Biochemist: The target is a bacterial DUF2087 domain-containing protein: MKPKSRIQQVGIDRIVRLEWLERAAQLALAGNHPSTVKQNMLEILATSFPTSNPSVRGSLAKTVTILMNVWLTGPKELADLRKVGLELLRKKSGGDRLAIHWAMLMATYPFWGAVAGQAGRLLRLQETITAEQVQRRICEQYGERESVFRRVRYVLRSFIAWGVLQETETKGIYRRGLSLSIDDPKLIAWVIEATLHANSNGSTRLTDMLVSTSLFPFRLKRTTAESLLIASPRLECVRHNMDDELVMLKKS

The starting nanobody, numbered sequentially along its chain, is: EVQLVESGGGVVQPGGSLRLSCAASGFISSLDPLYWYRQAAGIERELIARILTPLFPSYVDSVKGRFTISRDNSENTMYLQMNSLRAEDTGLYYCAKIKMLSADEHTDIWGQGTLVTVSS

Here is the predicted structure of the unmutated complex.
Amino acid sequence: MKPKSRIQQVGIDRIVRLEWLERAAQLALAGNHPSTVKQNMLEILATSFPTSNPSVRGSLAKTVTILMNVWLTGPKELADLRKVGLELLRKKSGGDRLAIHWAMLMATYPFWGAVAGQAGRLLRLQETITAEQVQRRICEQYGERESVFRRVRYVLRSFIAWGVLQETETKGIYRRGLSLSIDDPKLIAWVIEATLHANSNGSTRLTDMLVSTSLFPFRLKRTTAESLLIASPRLECVRHNMDDELVMLKKS
Amino acid sequence: EVQLVESGGGVVQPGGSLRLSCAASGFISSLDPLYWYRQAAGIERELIARILTPLFPSYVDSVKGRFTISRDNSENTMYLQMNSLRAEDTGLYYCAKIKMLSADEHTDIWGQGTLVTVSS
């Protein structure tokens, strides 16, 4: 049996907090060796987990593995994306930083983007959404299993921790949180690149990409194919018809 | 045990400014994110801003460009500078430290709130 691709995997099995990704990225930008970053992250996160509980210790190690994969030791095919993402973090502030972590996490763990996409679709239709609604939609893609249900909950709780969703008075019912405008053409192009890495399709209409439901916390400034290609040497656009262009990753 | 106390609320005319403070009565790590929420009458509490580091404030659209969140770790205090206030900004403003421990549990620390009224 062939191993499942990164896109097919249900790879997030822990809550991922934005502050933990920020810290891992800062340590990487400071030039630390991955083994040093791993040890530092274990120490930092240990203060957030009770040390006497064995199941919490296993959770800590798995969480650090996720953080390391996003910003340091992840798939070789994402190495250029990660390098540029770290360079963007060196320059950006505010909501731009949140978008960088979101996009890199989604590229590394496409399950994040799948859950975000279903949540985003529901948020277009309804003021509130439920965990069960998102879980049902995800099961159509990943199979109906308790492990899938549980991992969807981890991702949804992570969205709450990031502030992009808010829990209502009723547990398991959510509404929109932060909504963040992204205006920098270089950042928009990089986010598009990350989104393409998270998709099984090789290309997407530019107009659809700019409003992708997997990017539901973000409003990307409208951009042209010409502007996009100036901003990123790793993308290409192909005219599909008179007013419609496809965006895709350059090969090789 | 940490307690959070908000101050600086009051009555202000539209277009005016207020600066809210959130003082902590115990240790808060410089790595813990801090939050501002507000609650208008009859509406559920809403997140309006968070801050992790000076480079990492985040805002909802309705306040972006008008509000500035900041943090002074040496004084163990967070601030919310509110400019260009509108009637819709009226409400009870809370600061919070929210810590997610697992998918099913978290530990929250909330202040009691400070009232902001924007009226002509």
């Amino acid at each position: 049996m062939k191993p499942k691709s990164r896109i097919q995997q249900v790879g997030i099995d822990r809550i991922v907090r934005l502050e933990w990704l920020e810290r891992a990225a800062q340590l990487a930008l400071a030039g630390n060796h991955p083994s040093t970053v791993k040890q530092n992250m274990l120490e930092i996160l240990a203060t957030s987990f009770p040390t006497s509980n064995p199941s919490v210790r296993g959770s800590l190690a798995k969480t650090v593995t996720i953080l390391m994969n996003v910003w340091l030791t992840g798939p070789k095919e994402l190495a250029d994306l990660r390098k540029v993402g770290l360079e963007l973090l060196r320059k950006k502030s505010g909501g731009d930083r949140l978008a960088i972590h979101w996009a890199m996490l989604m590229a590394t763990y496409p399950f994040w983007g799948a859950v975000a996409g279903q949540a985003g679709r529901l948020l277009r239709l309804q003021e509130t959404i439920t965990a069960e609604q998102v879980q049902r939609r995800i099961c159509e893609q990943y199979g109906e299993r308790e492990s899938v249900f549980r991992r969807v909950r981890y991702v949804l709780r992570s969205f709450i921790a990031w502030g992009v969703l808010q829990e209502t008075e009723t547990k398991g019912i959510y509404r929109r949180g932060l909504s963040l405008s992204i205006d920098d053409p270089k950042l928009i192009a990089w986010v598009i690149e990350a989104t393409l890495h998270a998709n099984s399709n090789g290309s997407t209409r530019l107009t659809d990409m700019l409003v992708s439901t997997s990017l539901f916390p973000f409003r990307l400034k409208r951009t042209t194919a010409e502007s996009l290609l100036i901003a990123s040497p790793r993308l290409e656009c192909v005219r599909h018809n008179m007013d419609d262009e496809l965006v895709m990753l350059k090969k090789s | 045990e940490v307690q959070l106390v908000e101050s600086g609320g009051g009555v202000v005319q539209p277009g005016g400014s207020l600066r809210l403070s959130c003082a902590a009565s115990g240790f808060i790590s410089s790595l813990d994110p801090l939050y501002w929420y507000r609650q208008a009458a009859g509406i559920e509490r809403e997140l309006i801003a968070r801050i992790l580091t000076p480079l990492f404030p985040s805002y909802v659209d309705s306040v972006k460009g008008r509000f500035t969140i900041s943090r002074d770790n040496s004084e163990n205090t967070m601030y919310l500078q509110m400019n260009s206030l509108r009637a819709e900004d009226t409400g009870l403003y809370y600061c919070a430290k929210i810590k997610m421990l697992s998918a099913d549990e978290h530990t929250d620390i909330w202040g009691q709130g400070t009232l902001v009224t924007v009226s002509s």

Structural biologist: All the structures and binding effects we discuss are computed, not measured.

Biochemist: What's the binding verdict on Ser58Tyr in the binder?

Structural biologist: Unfavorable: much weaker predicted binding. Ser58, in CDR2, only grazes the target's Leu98 and Leu178, and with tyrosine there is no reliable model of the complex. The large, rigid ring may not fit. The starting design remains the parent.

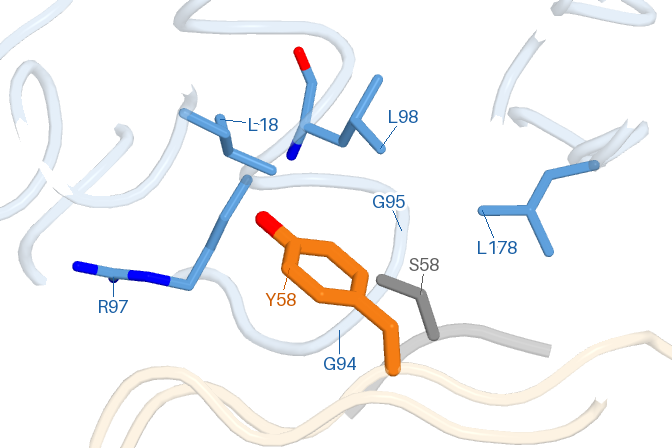
Ser58Tyr near target Gly94, Leu98 and Leu178, with the old side chain gray, the new one orange and target residues blue. In every panel, a dashed line is a polar contact in that particular model; a bond that most other predictions lack is treated as absent in the text.

Biochemist: Does Ala103Phe/Asp104Ile make it a weaker binder?

Structural biologist: No, it is predicted to bind more strongly, and becomes the parent. Both original CDR3 residues hardly reach the target. Phe103 now nestles among target Trp20, Phe49, Val56, Ser59, Leu60 and Thr63, while Ile104 rests against target Tyr154. Burying this largely hydrophobic surface probably helps, though the two contributions aren't separated here.

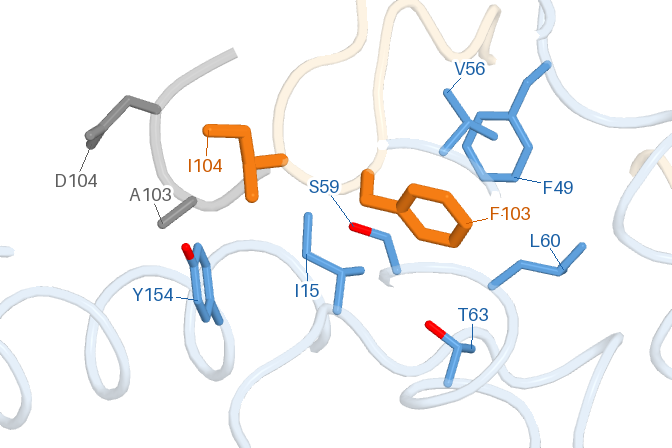
Ala103Phe/Asp104Ile near target Phe49, Leu60 and Tyr154, with the old binder laid onto the new pose.

Biochemist: I need a binder at least as good as the parent. Does Arg50Phe/Phe56Asp clear that bar?

Structural biologist: No, it is predicted to fall far short. In the parent's CDR2, Arg50 forms a salt bridge with target Glu19, and Phe56 lies against target Leu18, Glu22, Gly94, Arg97, Leu98 and His101. The candidate cannot be placed with confidence. Losing the charge pair, the ring's packing or both could be responsible.

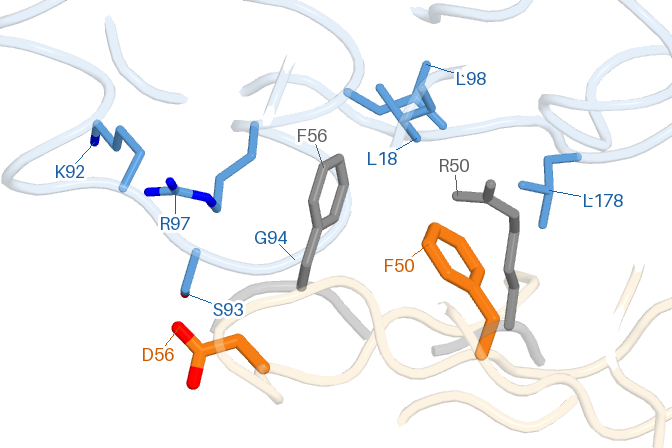
Arg50Phe/Phe56Asp with target Leu18, Gly94, Arg97 and Leu98.

Biochemist: How does Leu52Tyr affect affinity?

Structural biologist: Predicted affinity increases, so we carry it forward. This CDR2 position meets target Glu19 and Glu22 with either side chain, so its contacts don't explain the gain, though tyrosine may suit that polar surface better. Elsewhere, binder Ile104 reaches target Arg14, and binder His106 gains packing against target Arg157 and a hydrogen bond to its backbone.

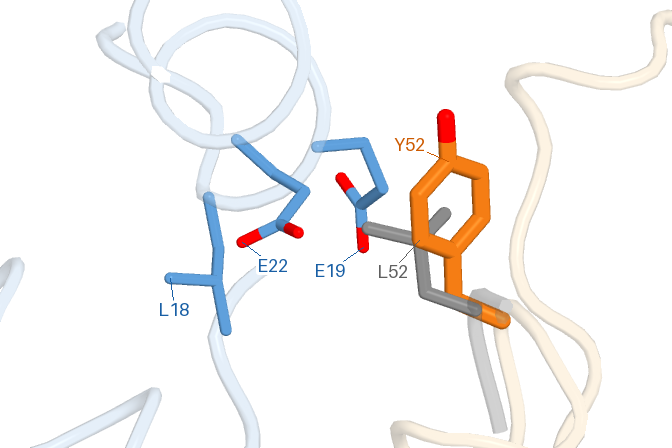
Leu52Tyr beside target Leu18, Glu19 and Glu22.

Biochemist: True or false: Leu55Thr/Phe56Ile/Ile104Asp would cost some binding.

Structural biologist: True, the predicted loss is large, and the parent stays. Thr55 gives up leucine's backbone hydrogen bond with target Gly94 and its contact with Arg97. Ile56 keeps target Glu22 and Arg97 but no longer reaches Leu18, Leu98 or His101. Asp104 retains target Tyr154 and loses Arg14. Thinner packing is a plausible cause, but I can't single out one substitution.

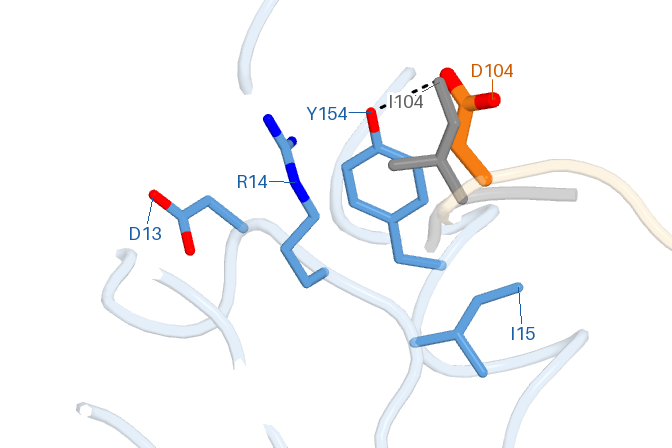
Ile104Asp with target Asp13, Arg14, Ile15 and Tyr154.

Biochemist: Does the Pro33Ala/Phe56Gln/Ser102Trp candidate lose affinity?

Structural biologist: Yes, computed affinity drops sharply. In the parent, CDR1's Pro33 leans on target Glu19, Phe56 covers the patch around target Leu18 and Leu98, and CDR3's Ser102 skims target Phe49. No dependable binding arrangement emerges for the candidate. A polar glutamine may serve poorly in place of the ring, but either other substitution could also matter.

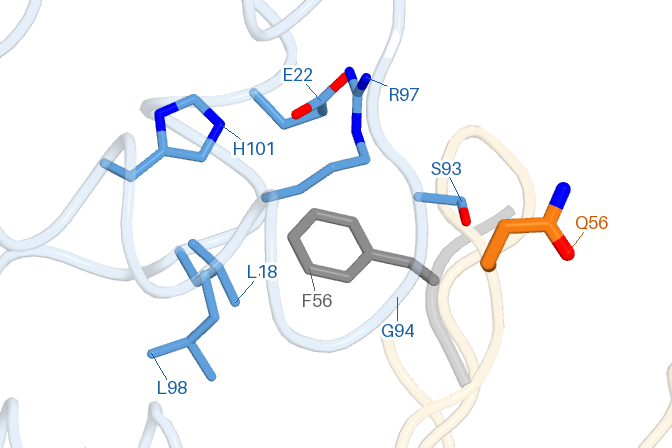
Phe56Gln with target Leu18, Glu22, Arg97, Leu98 and His101.

Biochemist: What's the verdict on Ser58Leu?

Structural biologist: Favorable: stronger predicted binding, and a new parent. Serine by now contacts target Leu178; leucine keeps that contact and adds Gly94. Binder Phe56 also reaches that glycine, and binder Ile98 meets target Arg17. Since tyrosine fares badly at position 58 in the starting design, I infer room for a moderate aliphatic side chain, but perhaps not a long aromatic one.

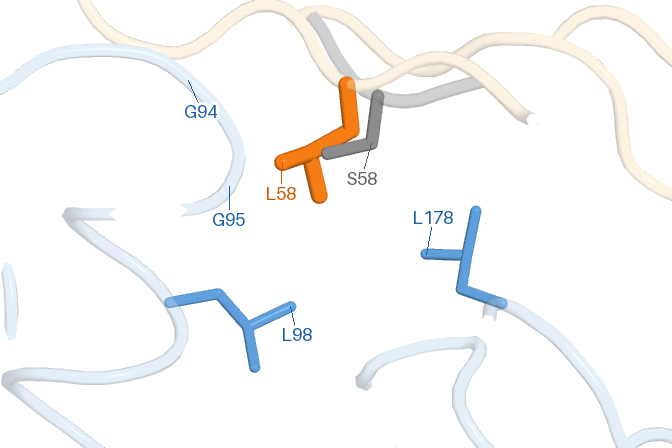
Ser58Leu among target Gly94, Gly95, Leu98 and Leu178.

Biochemist: Does Thr53Asn weaken binding?

Structural biologist: No, modelled binding is essentially unchanged, and we keep threonine. This CDR2 residue brushes target Gln26, and asparagine only brushes Glu22 and Gln26. Exchanging small polar residues at the rim seems to matter little.

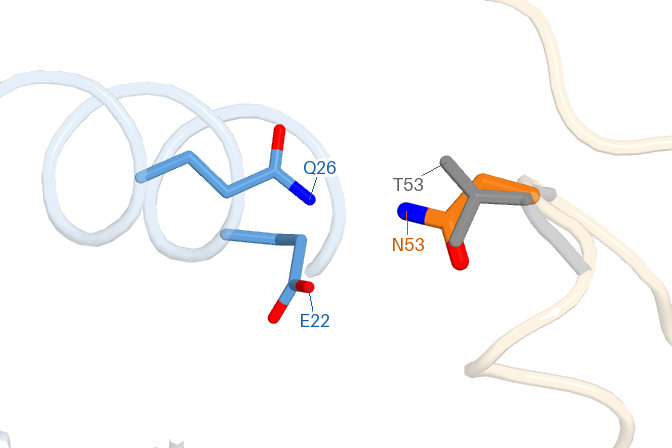
Thr53Asn near target Glu22 and Gln26.

Biochemist: Is Phe103Thr at least as good as the parent?

Structural biologist: No, its predicted binding falls far below. Phe103 sits against target Trp20, Phe49, Ser59, Leu60 and Thr63, and shares a backbone hydrogen bond with Ile15. Threonine holds no consistent contact, and binder Tyr35 and Ile98 lose contacts too. This lone substitution suggests that the ring anchors CDR3 in a pocket too large for threonine to fill.

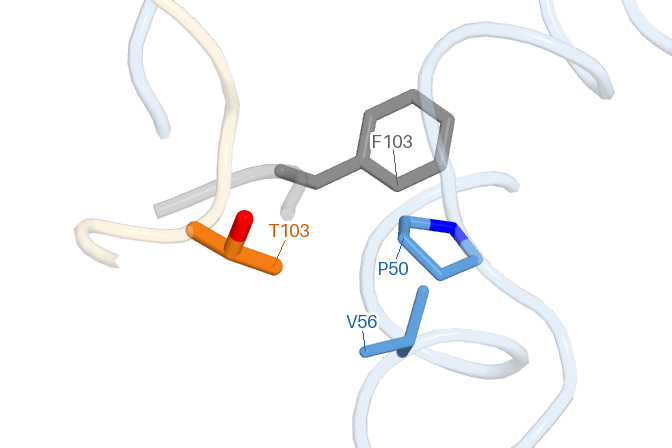
Phe103Thr near target Pro50 and Val56, with the old binder laid onto the new pose.

Biochemist: Evaluate the effect of Leu55Ile/Tyr59Val/Ile98Leu on affinity.

Structural biologist: Predicted affinity decreases greatly. Position 55 keeps its backbone bond with target Gly94, and position 59 stays at the fringe of target Leu178 and Leu180. In CDR3, however, Leu98 loses isoleucine's contacts with target Arg17 and Ala161, and Met100 and Phe103 lose interactions with target Ile15. The substitutions may together unsettle that loop, so the parent stands.

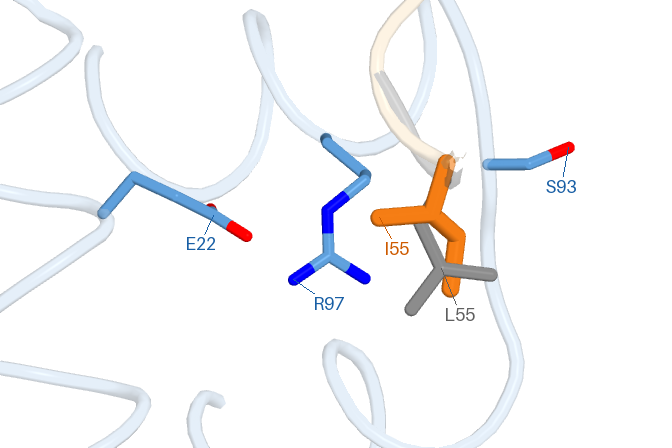
Leu55Ile near target Glu22, Ser93 and Arg97.

Biochemist: True or false: Glu105Asp would sacrifice some binding.

Structural biologist: False; binding is predicted to hold about level. In CDR3, Glu105 forms a salt bridge with target Arg153, whereas the shorter aspartate pairs with Arg157. One charge pair apparently stands in for the other. We keep glutamate.

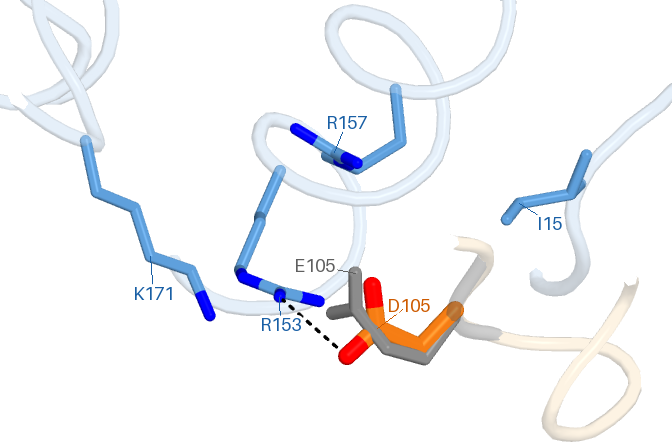
Glu105Asp with target Arg153 and Arg157.

Biochemist: Does Pro57Val/Ile98Pro/His106Phe lose affinity?

Structural biologist: No, it gains predicted affinity and becomes the parent. In CDR3, His106 hydrogen-bonds to target Arg157 and lies against it and Ile160. Phe106 gives up the bond to the arginine's side chain, but has a backbone hydrogen bond with that residue and extends the packing to target Ile15 and Ala161. Pro98 keeps target Arg17 while leaving Ala161, and position 57 remains marginal beside target Gly94 and Gly95.

In CDR1, Ser30 gains a hydrogen bond to target Arg23, and Leu31 reaches target Trp20 and Leu45. Broader hydrophobic contact may explain the gain, which belongs to the three substitutions together.

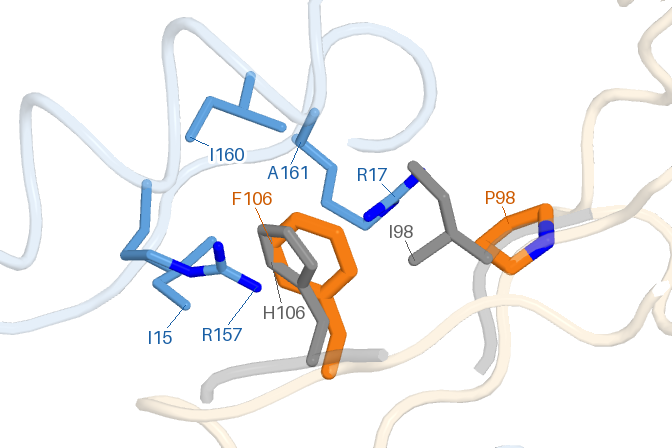
Ile98Pro/His106Phe with target Ile15, Arg17, Arg157, Ile160 and Ala161.

Biochemist: What's the binding verdict on Leu31Met?

Structural biologist: Indifferent: no real change is predicted, so leucine stays. Methionine preserves contact with target Trp20, Arg23 and Ile44 but misses Leu45, and binder Ser30 loses its hydrogen bond. Either hydrophobic side chain appears adequate.

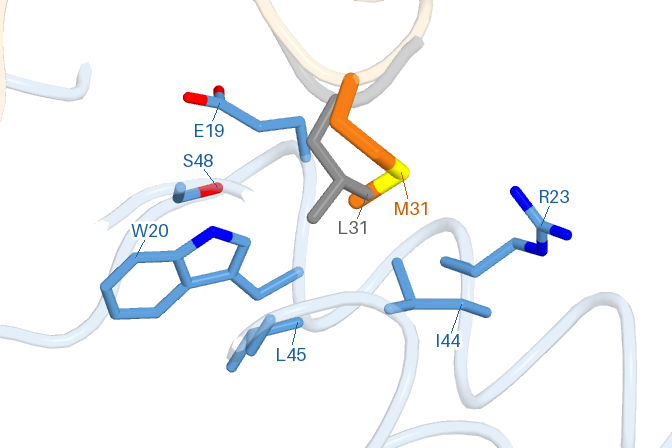
Leu31Met with target Trp20, Arg23, Ile44 and Leu45.

Biochemist: Does Ser30Phe/Tyr35Asp make a weaker binder?

Structural biologist: No, expected binding is about the same, and the parent is retained. Phe30 trades a hydrogen bond with target Arg23 for packing against it. Asp35, also in CDR1, loses tyrosine's hydrogen bond to target Arg17 and finds no stable partner. The salt bridge from binder Arg50 to target Glu19 disappears too, suggesting that these polar links are dispensable or compensated here.

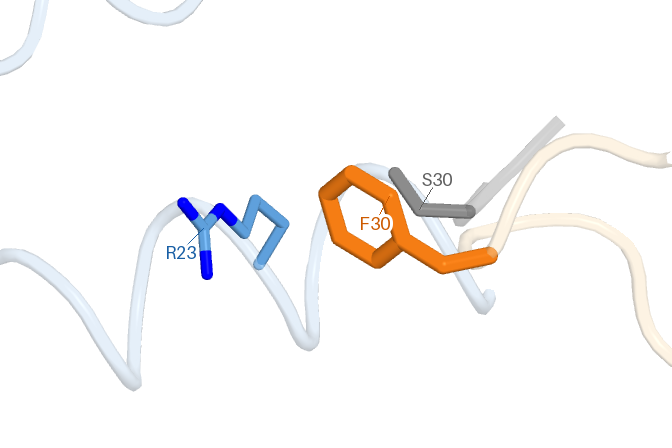
Ser30Phe beside target Arg23.

Biochemist: Does Ser30Phe/Arg50Asp/Phe56Arg at least match the parent?

Structural biologist: No, it is predicted to be far weaker, with no trustworthy pose. The parent's Ser30 bonds to target Arg23, and its Arg50 pairs with target Glu19 and bonds to the backbones of Ala161 and Trp162. Asp50 could repel that glutamate, while Arg56 would bring positive charge to the ring's former site beside target Leu18, Arg97 and Leu98. These are likelier causes than Ser30Phe, which is tolerated alongside Tyr35Asp.

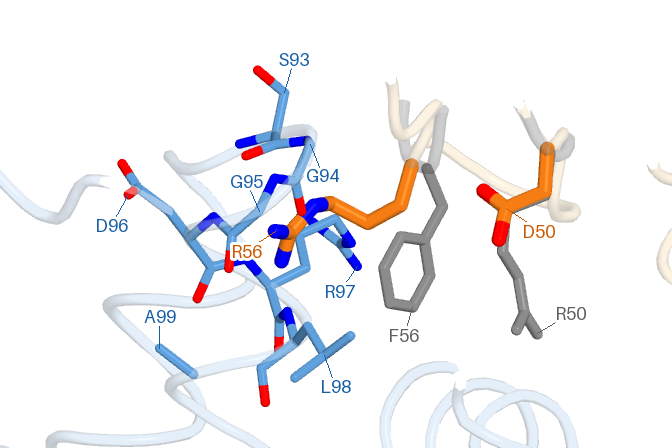
Arg50Asp/Phe56Arg near target Gly94, Arg97 and Leu98, with the candidate laid onto the parent's pose.

Biochemist: Which design is best overall?

Structural biologist: The one carrying Leu52Tyr/Pro57Val/Ser58Leu/Ile98Pro/Ala103Phe/Asp104Ile/His106Phe. It is predicted to bind far better than the start, with a confidently modelled interface: EVQLVESGGGVVQPGGSLRLSCAASGFISSLDPLYWYRQAAGIERELIARIYTPLFVLYVDSVKGRFTISRDNSENTMYLQMNSLRAEDTGLYYCAKPKMLSFIEFTDIWGQGTLVTVSS

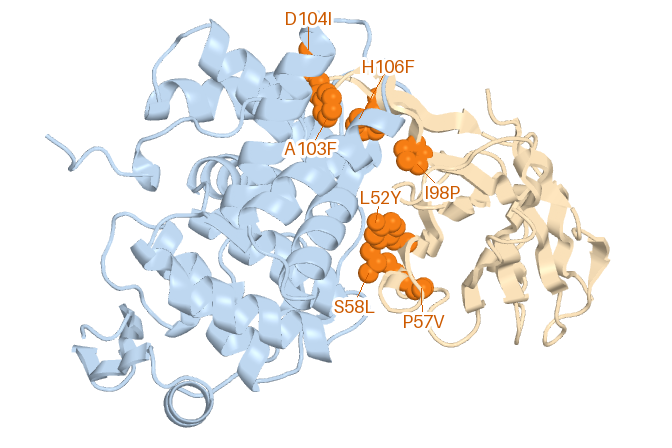
The whole final complex, with the target pale blue, the binder pale orange and side chains that differ from the start as orange spheres.

Biochemist: What does this target want from a binder?

Structural biologist: The predictions favor well-fitted hydrophobic packing from CDR2 and CDR3. The clearest case is Phe103, in the target pocket lined by Trp20, Phe49 and Leu60. Single substitutions also support Leu58 against target Gly94 and Leu178, and Tyr52 against target Glu19 and Glu22. Ile104 on target Tyr154, Pro98 on target Arg17 and Phe106 near target Ile160 are supported only in combination with other substitutions.

The models also favor keeping the binder's aromatic Phe56 and positive Arg50: every candidate replacing either fares much worse, although neither is changed alone. Binder positions 31, 53 and 105 tolerate conservative substitutions. The predictions argue against a small polar residue at 103, tyrosine at 58, and combinations that strip the ring from position 56.